# Binder replacements against a Eubacteriales transporter

The target is a transporter from Eubacteriales, possibly a single domain of it.

Target sequence: MFNLFNQSRANRRPPSGPPPNFVPTKGQGKKMNLNAAPLGGNNPATMAVDPGAIFPCVNRFVYIWPTNGPGFWAFVTFVGRRSIAGWRFGRRGFRYFGMDLRNIEEFFCN

Starting minibinder sequence: QSSFEKYYNLDNAASLKFYEDYAEYMLSEIRAPYRRVDPDDPRRRRTLRTVLEDLEEFYEVVRRRLQ

The predicted pose of the binder on its target:
């Protein structure tokens, strides 16, 4: 049962603990299906990134391999039509971050 | 045709109030960095704009359901 109090804490505050100690192997995750839109005006919904692939990771730690740059752990609190947002883990702890779904090559939902 | 109706519980009043408060909070957290982005850094600006637009869309859907 999802309770409102826990949802508020997960969404407004960084996670209370660090992300998992391991780094998953690329290929163990799921790829974001990023296709160029077809020329000639095809239905863009069939060619756009589907946020449904990453939505089950909401309120969970996710390891993200971006299209440009090194992979990182994040705690995802929002999935929109074209983006995600939440908390990115770095040397100084968690910081708010947001990211376009098209910049995700692969993700591993813990 | 909002994807938010597919994934978020938009039929529960308590959930809607939580989503409203969350969206307002996240918008305040994103608007300040967006205003500070160097206009000559187009990649970061596009990323923050996309996130901001998605949050604004979500916020409007939630507010509409609360009315």

All structures and binding effects described here are computed predictions, not measurements.

## Mutant 1

Are the binder replacements F4->R and A14->L bad news for binding?

Yes, predicted binding is far worse. In the starting design, helix 1's F4 rests against target F78 and G80, while A14 makes no lasting contact. The mutant cannot be placed reliably. Burying a charge may be the problem, but neither replacement is tested alone. Both are discarded.

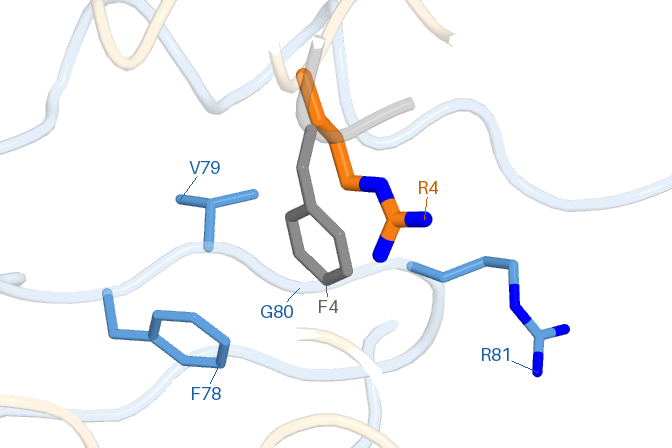
F4->R laid onto the earlier pose near target F78 and G80, with the old side chain gray, the new one orange and target residues blue. Throughout, dashed lines are the polar contacts of just the one model drawn; the text follows the consensus of the predictions, so the two can differ.

## Mutant 2

If E29->P and V51->I were made, would binding suffer?

Yes, it is expected to suffer. Binder position 29 still meets target Y96, but I51 keeps only target G98, losing S83. Binder F18 also leaves target S8. Proline may strain helix 2, or isoleucine may fit less snugly. The starting design remains the running best.

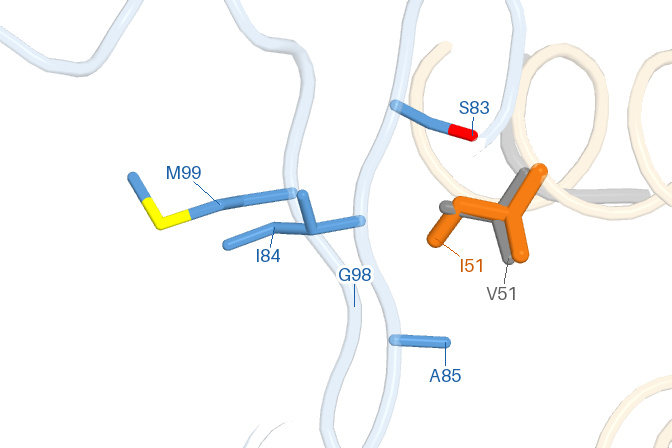
V51->I beside target S83, G98 and M99.

## Mutant 3

How does S3->F alter the way the binder recognises the target?

Predicted recognition improves greatly. The serine in helix 1 only grazes target R81, whereas phenylalanine lies against P51, V79, G80 and R81. Its broad ring probably buries surface that a small polar side chain cannot reach. This mutant becomes the running best.

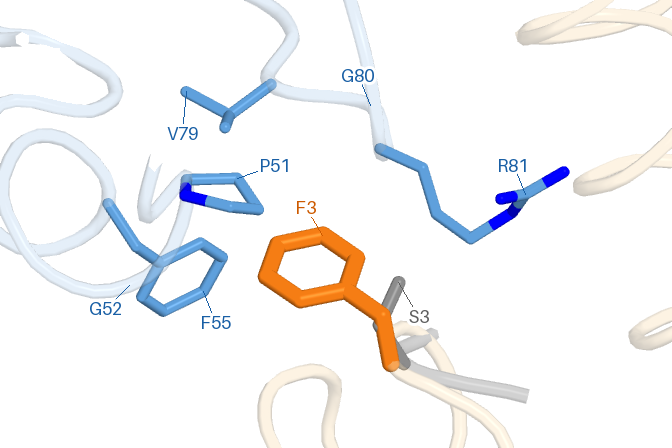
S3->F beside target P51, V79, G80 and R81.

## Mutant 4

Would Y8->K with D54->Y hurt how this binder sticks?

Yes, the pair is predicted to hurt badly and is dropped. Binder Y8, in a loop, touches target F55 and hydrogen-bonds to the V79 backbone. Binder D54, in helix 3, hydrogen-bonds to the backbone of target R81, R82 and S83 and to the S83 side chain, and forms a salt bridge with R82. No dependable pose emerges for the mutant, but tyrosine seems ill-suited to replace such a well-connected carboxylate.

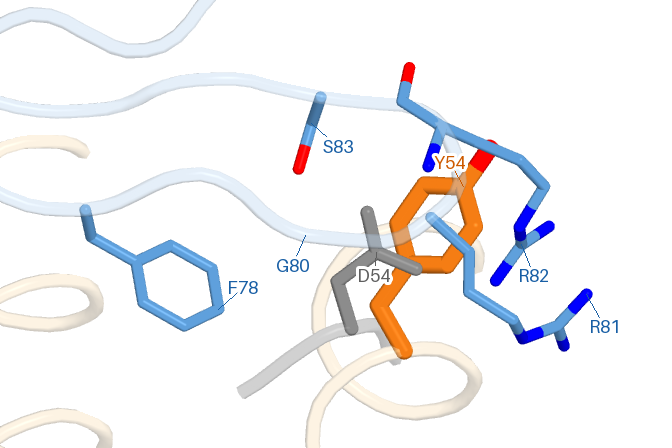
D54->Y laid onto the earlier pose beside target R81, R82 and S83.

## Mutant 5

Is the effect of Y8->L and E29->P on affinity positive, negative or null?

Strongly negative, in the prediction. Binder L8 touches target F5, giving up F55 and the hydrogen bond to V79, which needs a polar group that leucine lacks. Binder P29 keeps target Y96, but nearby binder Y25 loses it. Both the missing hydroxyl and helix strain could contribute. Neither replacement is kept.

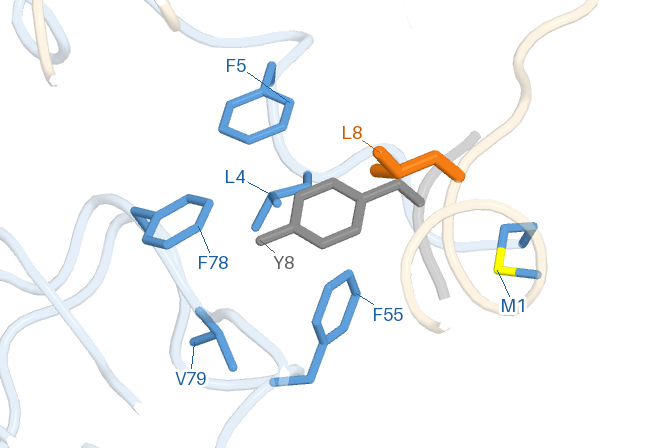
Y8->L beside target F5, F55 and V79.

## Mutant 6

Is the mutant with Y25->F and D54->E a poorer binder than the running best?

Yes, it is modelled as poorer and is set aside. Binder Y25 touches target R12 and hydrogen-bonds to Y96; here, its replacement touches W87 instead. Binder E54 preserves aspartate's hydrogen bonds and salt bridge, so any cost of its longer side chain is not evident from the contacts.

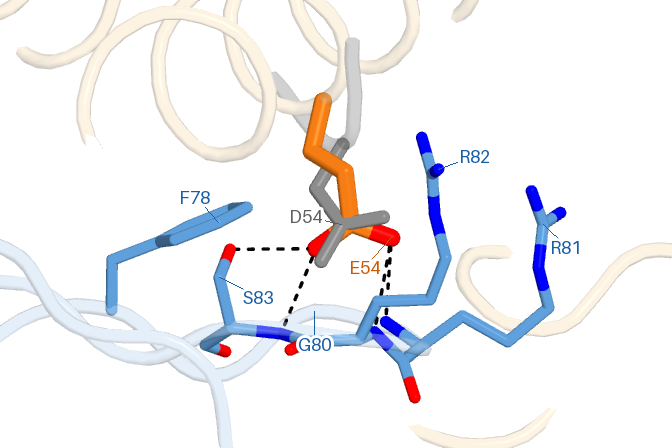
D54->E beside target R81, R82 and S83.

## Mutant 7

Do D54->E and L55->W spell bad news for binding?

Yes, predicted binding weakens. This time binder E54 keeps the hydrogen bonds but loses the salt bridge to target R82. Binder W55 retains target F78 and adds A85, while binder Y22 slips off that same F78. The two larger side chains may crowd the site, and both are left behind.

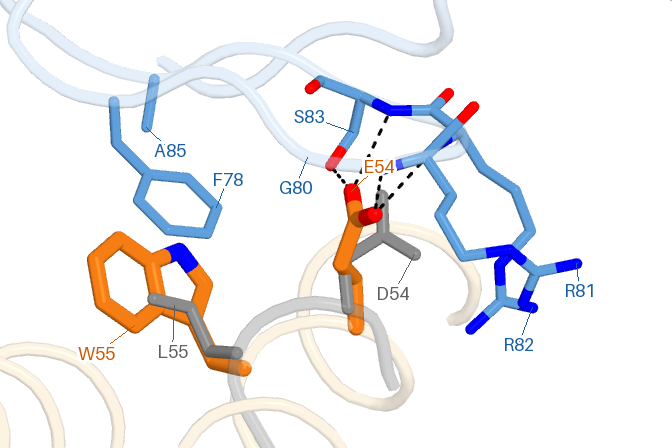
D54->E and L55->W beside target F78, R82 and A85.

## Mutant 8

If F3->I and M26->L were made, would binding suffer?

Yes, computed binding declines. Binder I3 keeps target P51, G80 and R81 but misses V79, perhaps because it covers less surface than a ring. Binder L26 still touches target Y96, although binder Y25 loses its hold there. The running best stands.

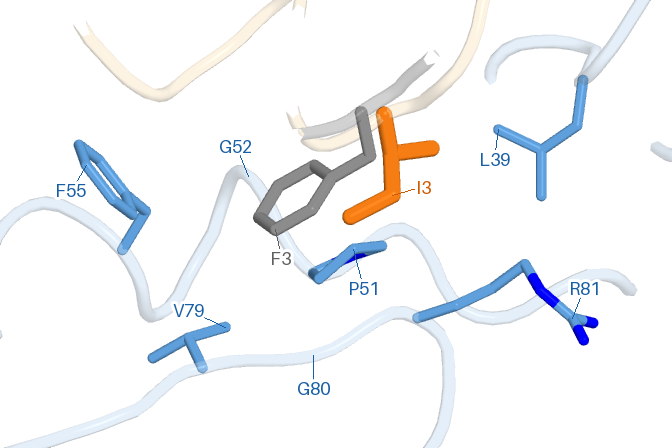
F3->I beside target P51, V79, G80 and R81.

## Mutant 9

How do F18->K and F58->L alter recognition of the target?

Predicted recognition is about the same. Binder F18 lies along target Q7, S8 and N11, whereas lysine finds no steady partner. At binder position 58, leucine preserves the contact with target F78. Neither binder ring appears essential, but the replacements are not adopted.

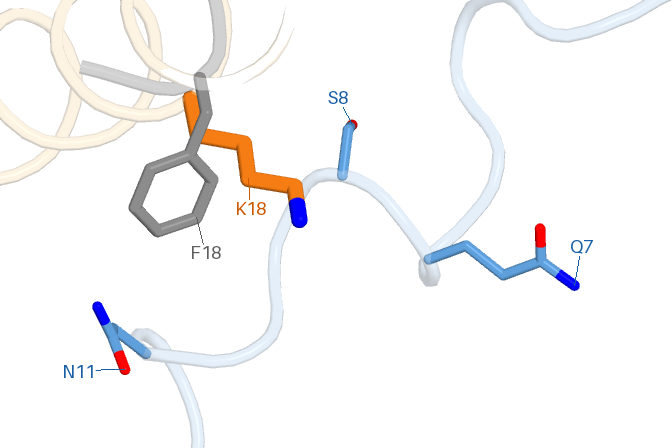
F18->K beside target Q7, S8 and N11.

## Mutant 10

Would F3->L with D54->W hurt the binder's grip?

Yes, a large loss is predicted, and the mutant's placement is uncertain. It removes both the ring covering target P51 and V79 and the carboxylate holding target R81 through S83. Bulky tryptophan probably cannot fit that polar site, though leucine may share the blame. Both are rejected.

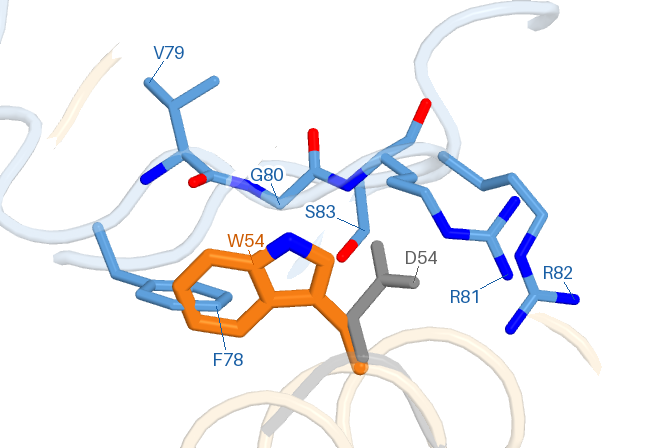
D54->W laid onto the earlier pose beside target R81, R82 and S83.

## Mutant 11

Is the effect of Y25->Q and D54->Y on affinity positive, negative or null?

The computed effect is sharply negative. The binder gives up a ring against target R12 and Y96, along with the charge paired with target R82. Either loss could matter, and there is no trustworthy pose to show new contacts. Neither replacement goes forward.

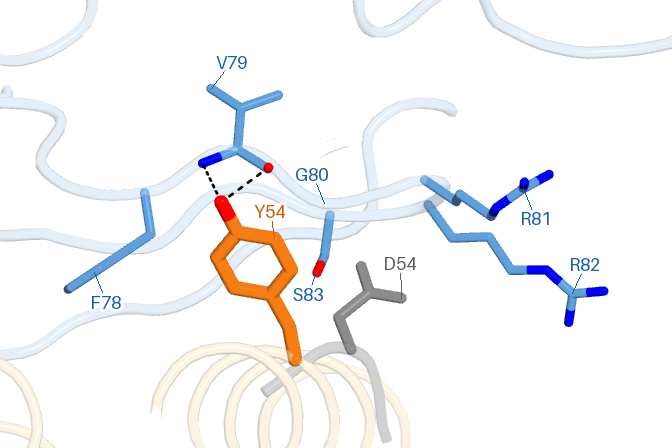
D54->Y beside target G80, R81, R82 and S83.

## Mutant 12

Is the mutant with T50->Y and F58->P a poorer binder than the running best?

Yes, far poorer by prediction, so it is discarded. In the running best, T50 touches target R82 and binder F58 touches target F78. The mutant's contacts are unresolved. Proline, lacking a backbone NH, may disrupt helix 3, and tyrosine may be too bulky.

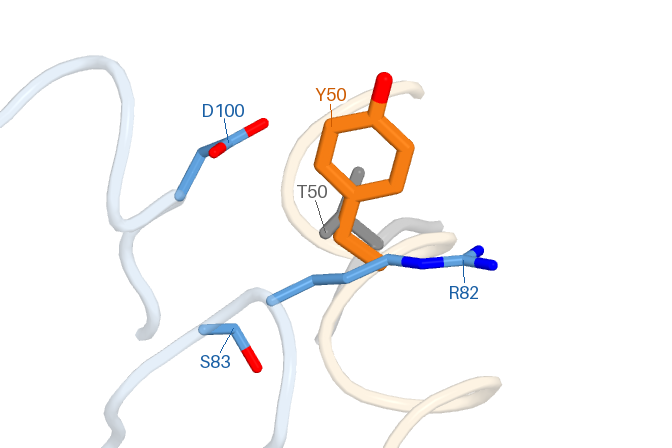
T50->Y beside target R82, S83 and D100.

## Mutant 13

Are Y8->V and Y25->D bad news for binding?

Yes, modelled binding falls steeply. Binder V8 hardly reaches target F55 and loses the hydrogen bond to V79. Binder D25 forms a salt bridge with target R12 but abandons Y96. The new charge pair apparently cannot make up for two lost tyrosines, and the running best is unchanged.

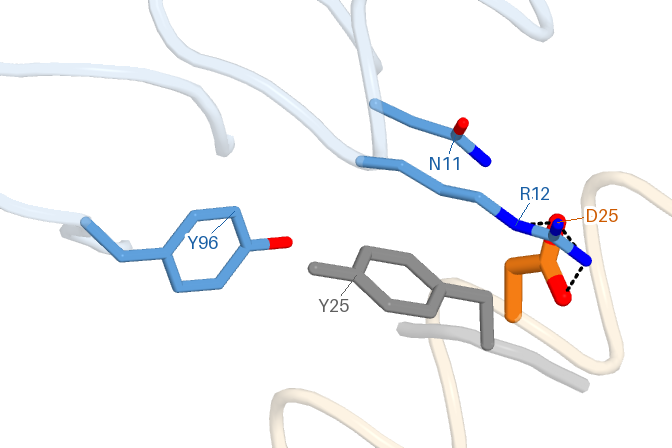
Y25->D beside target N11, R12 and Y96.

## Mutant 14

If Q1->S and Y25->F were made, would binding suffer?

No, it is predicted to improve. Binder position 1 goes from no stable contact to brushing target R81. Binder F25 loses the hydrogen bond to target Y96 but nestles among R12, W87 and Y96. Binder I30 and V51 also gain target Y96 and M99, respectively.

Better nonpolar packing is a plausible cause, though neither replacement is isolated. Since Y25->F also appears in mutant 6, D54->E looks the likelier liability there. Q1->S and Y25->F join S3->F in the running best.

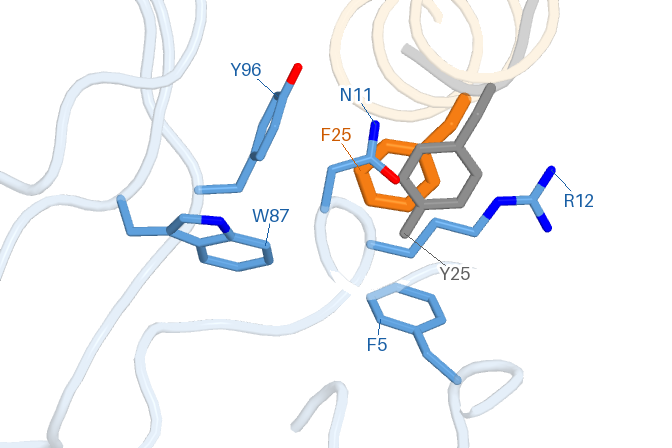
Y25->F beside target R12, W87 and Y96.

## Mutant 15

How do Y22->V and M26->G alter recognition?

Modelled recognition improves. Binder V22 keeps target N11 but gives up tyrosine's packing and hydrogen bond with T77. Binder position 26 only skims target Y96, before and after. Meanwhile, target R12 gains packing from binder D21 and a salt bridge from binder E24. Smaller residues may let helix 2 settle more favorably. Both replacements are carried forward.

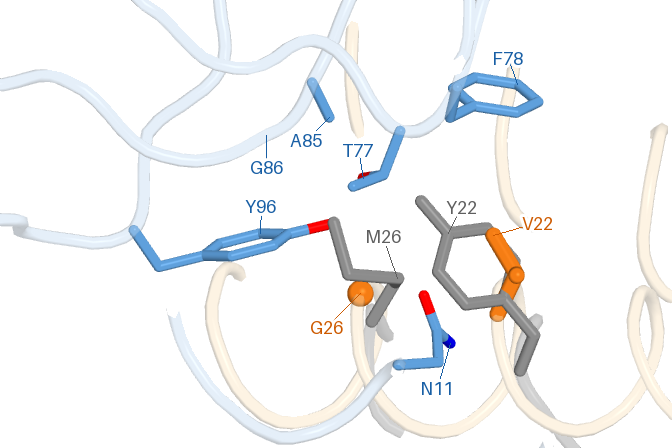
Y22->V and M26->G beside target N11, T77 and Y96.

## Mutant 16

Would F58->M hurt how this binder sticks?

No, little effect is predicted. Methionine leans on target F78 just as phenylalanine does. Together with mutant 9, this suggests that a nonpolar side chain suffices here without a ring. The running best keeps F58.

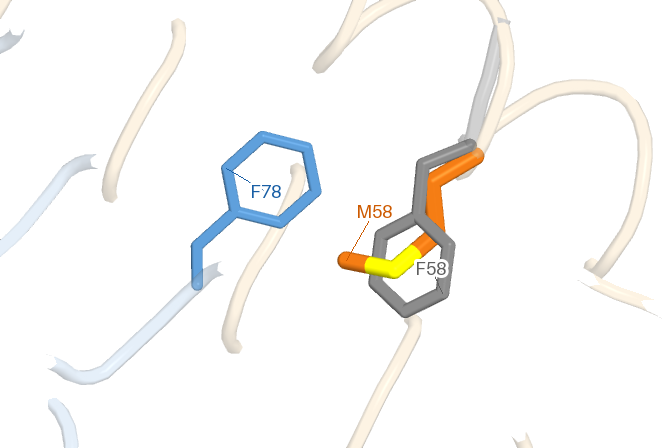
F58->M beside target F78.

## Mutant 17

Is the effect of D54->Y and L55->F on affinity positive, negative or null?

The predicted effect is heavily negative. Binder Y54 touches target R81 and R82 but loses aspartate's hydrogen bonds and salt bridge. Binder F55 keeps target F78 and adds A85, which seemingly cannot offset the lost polar network. Neither replacement is retained.

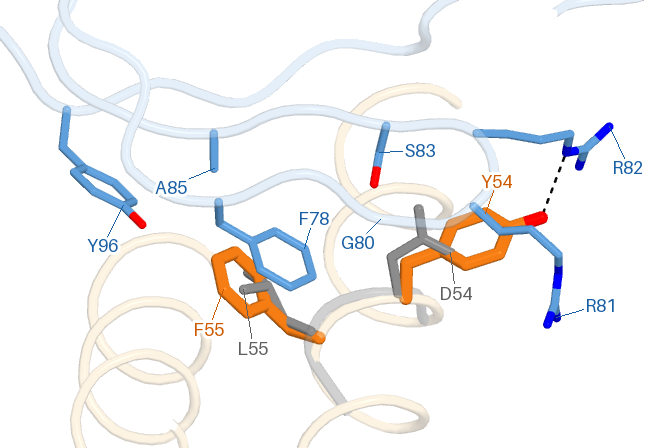
D54->Y and L55->F beside target F78, R81, R82 and A85.

## What this target wants from a binder

The overall best is mutant 15, which carries Q1->S, S3->F, Y22->V, Y25->F and M26->G. Its interface is confidently modelled, and its predicted binding is far better than the starting design's.

Final sequence: SSFFEKYYNLDNAASLKFYEDVAEFGLSEIRAPYRRVDPDDPRRRRTLRTVLEDLEEFYEVVRRRLQ

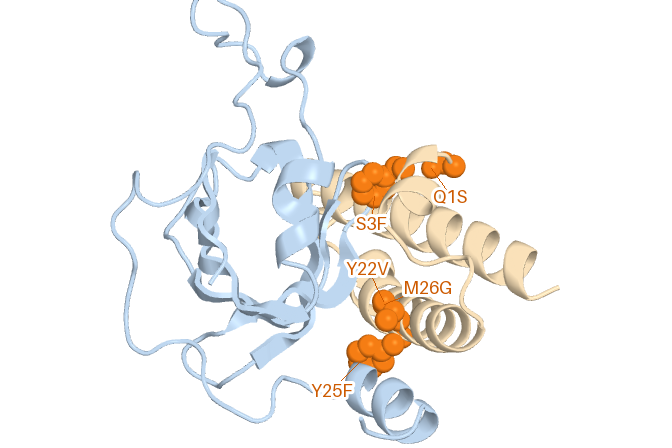
The final complex, with the target pale blue, the binder pale orange and side chains that differ from the start as orange spheres.

Around helix 1, the predictions favor phenylalanine at binder position 3, covering target P51 and V79 through R81. This is the only gain traced to a single replacement. Paired replacements also support keeping binder F4 against target F78, and binder Y8 against target F55 and the V79 backbone.

On helix 3, they favor aspartate at position 54, bonded to target R81 through S83. Every mutant replacing it fares worse, aromatic ones far worse, although each carries a second replacement. Binder V51 and L55 supply modest nonpolar packing nearby, while position 58 tolerates phenylalanine, leucine or methionine.

On helix 2, they favor F25 against target R12, W87 and Y96, with small residues at binder positions 22 and 26. Acidic binder D21 and E24 pair with target R12, though neither is varied.

The predictions argue against extra bulk at binder positions 51, 54 and 55, losing the rings at 3, 4, 8 or 25, and proline within the helices, with the caution that these warnings rest mostly on paired replacements.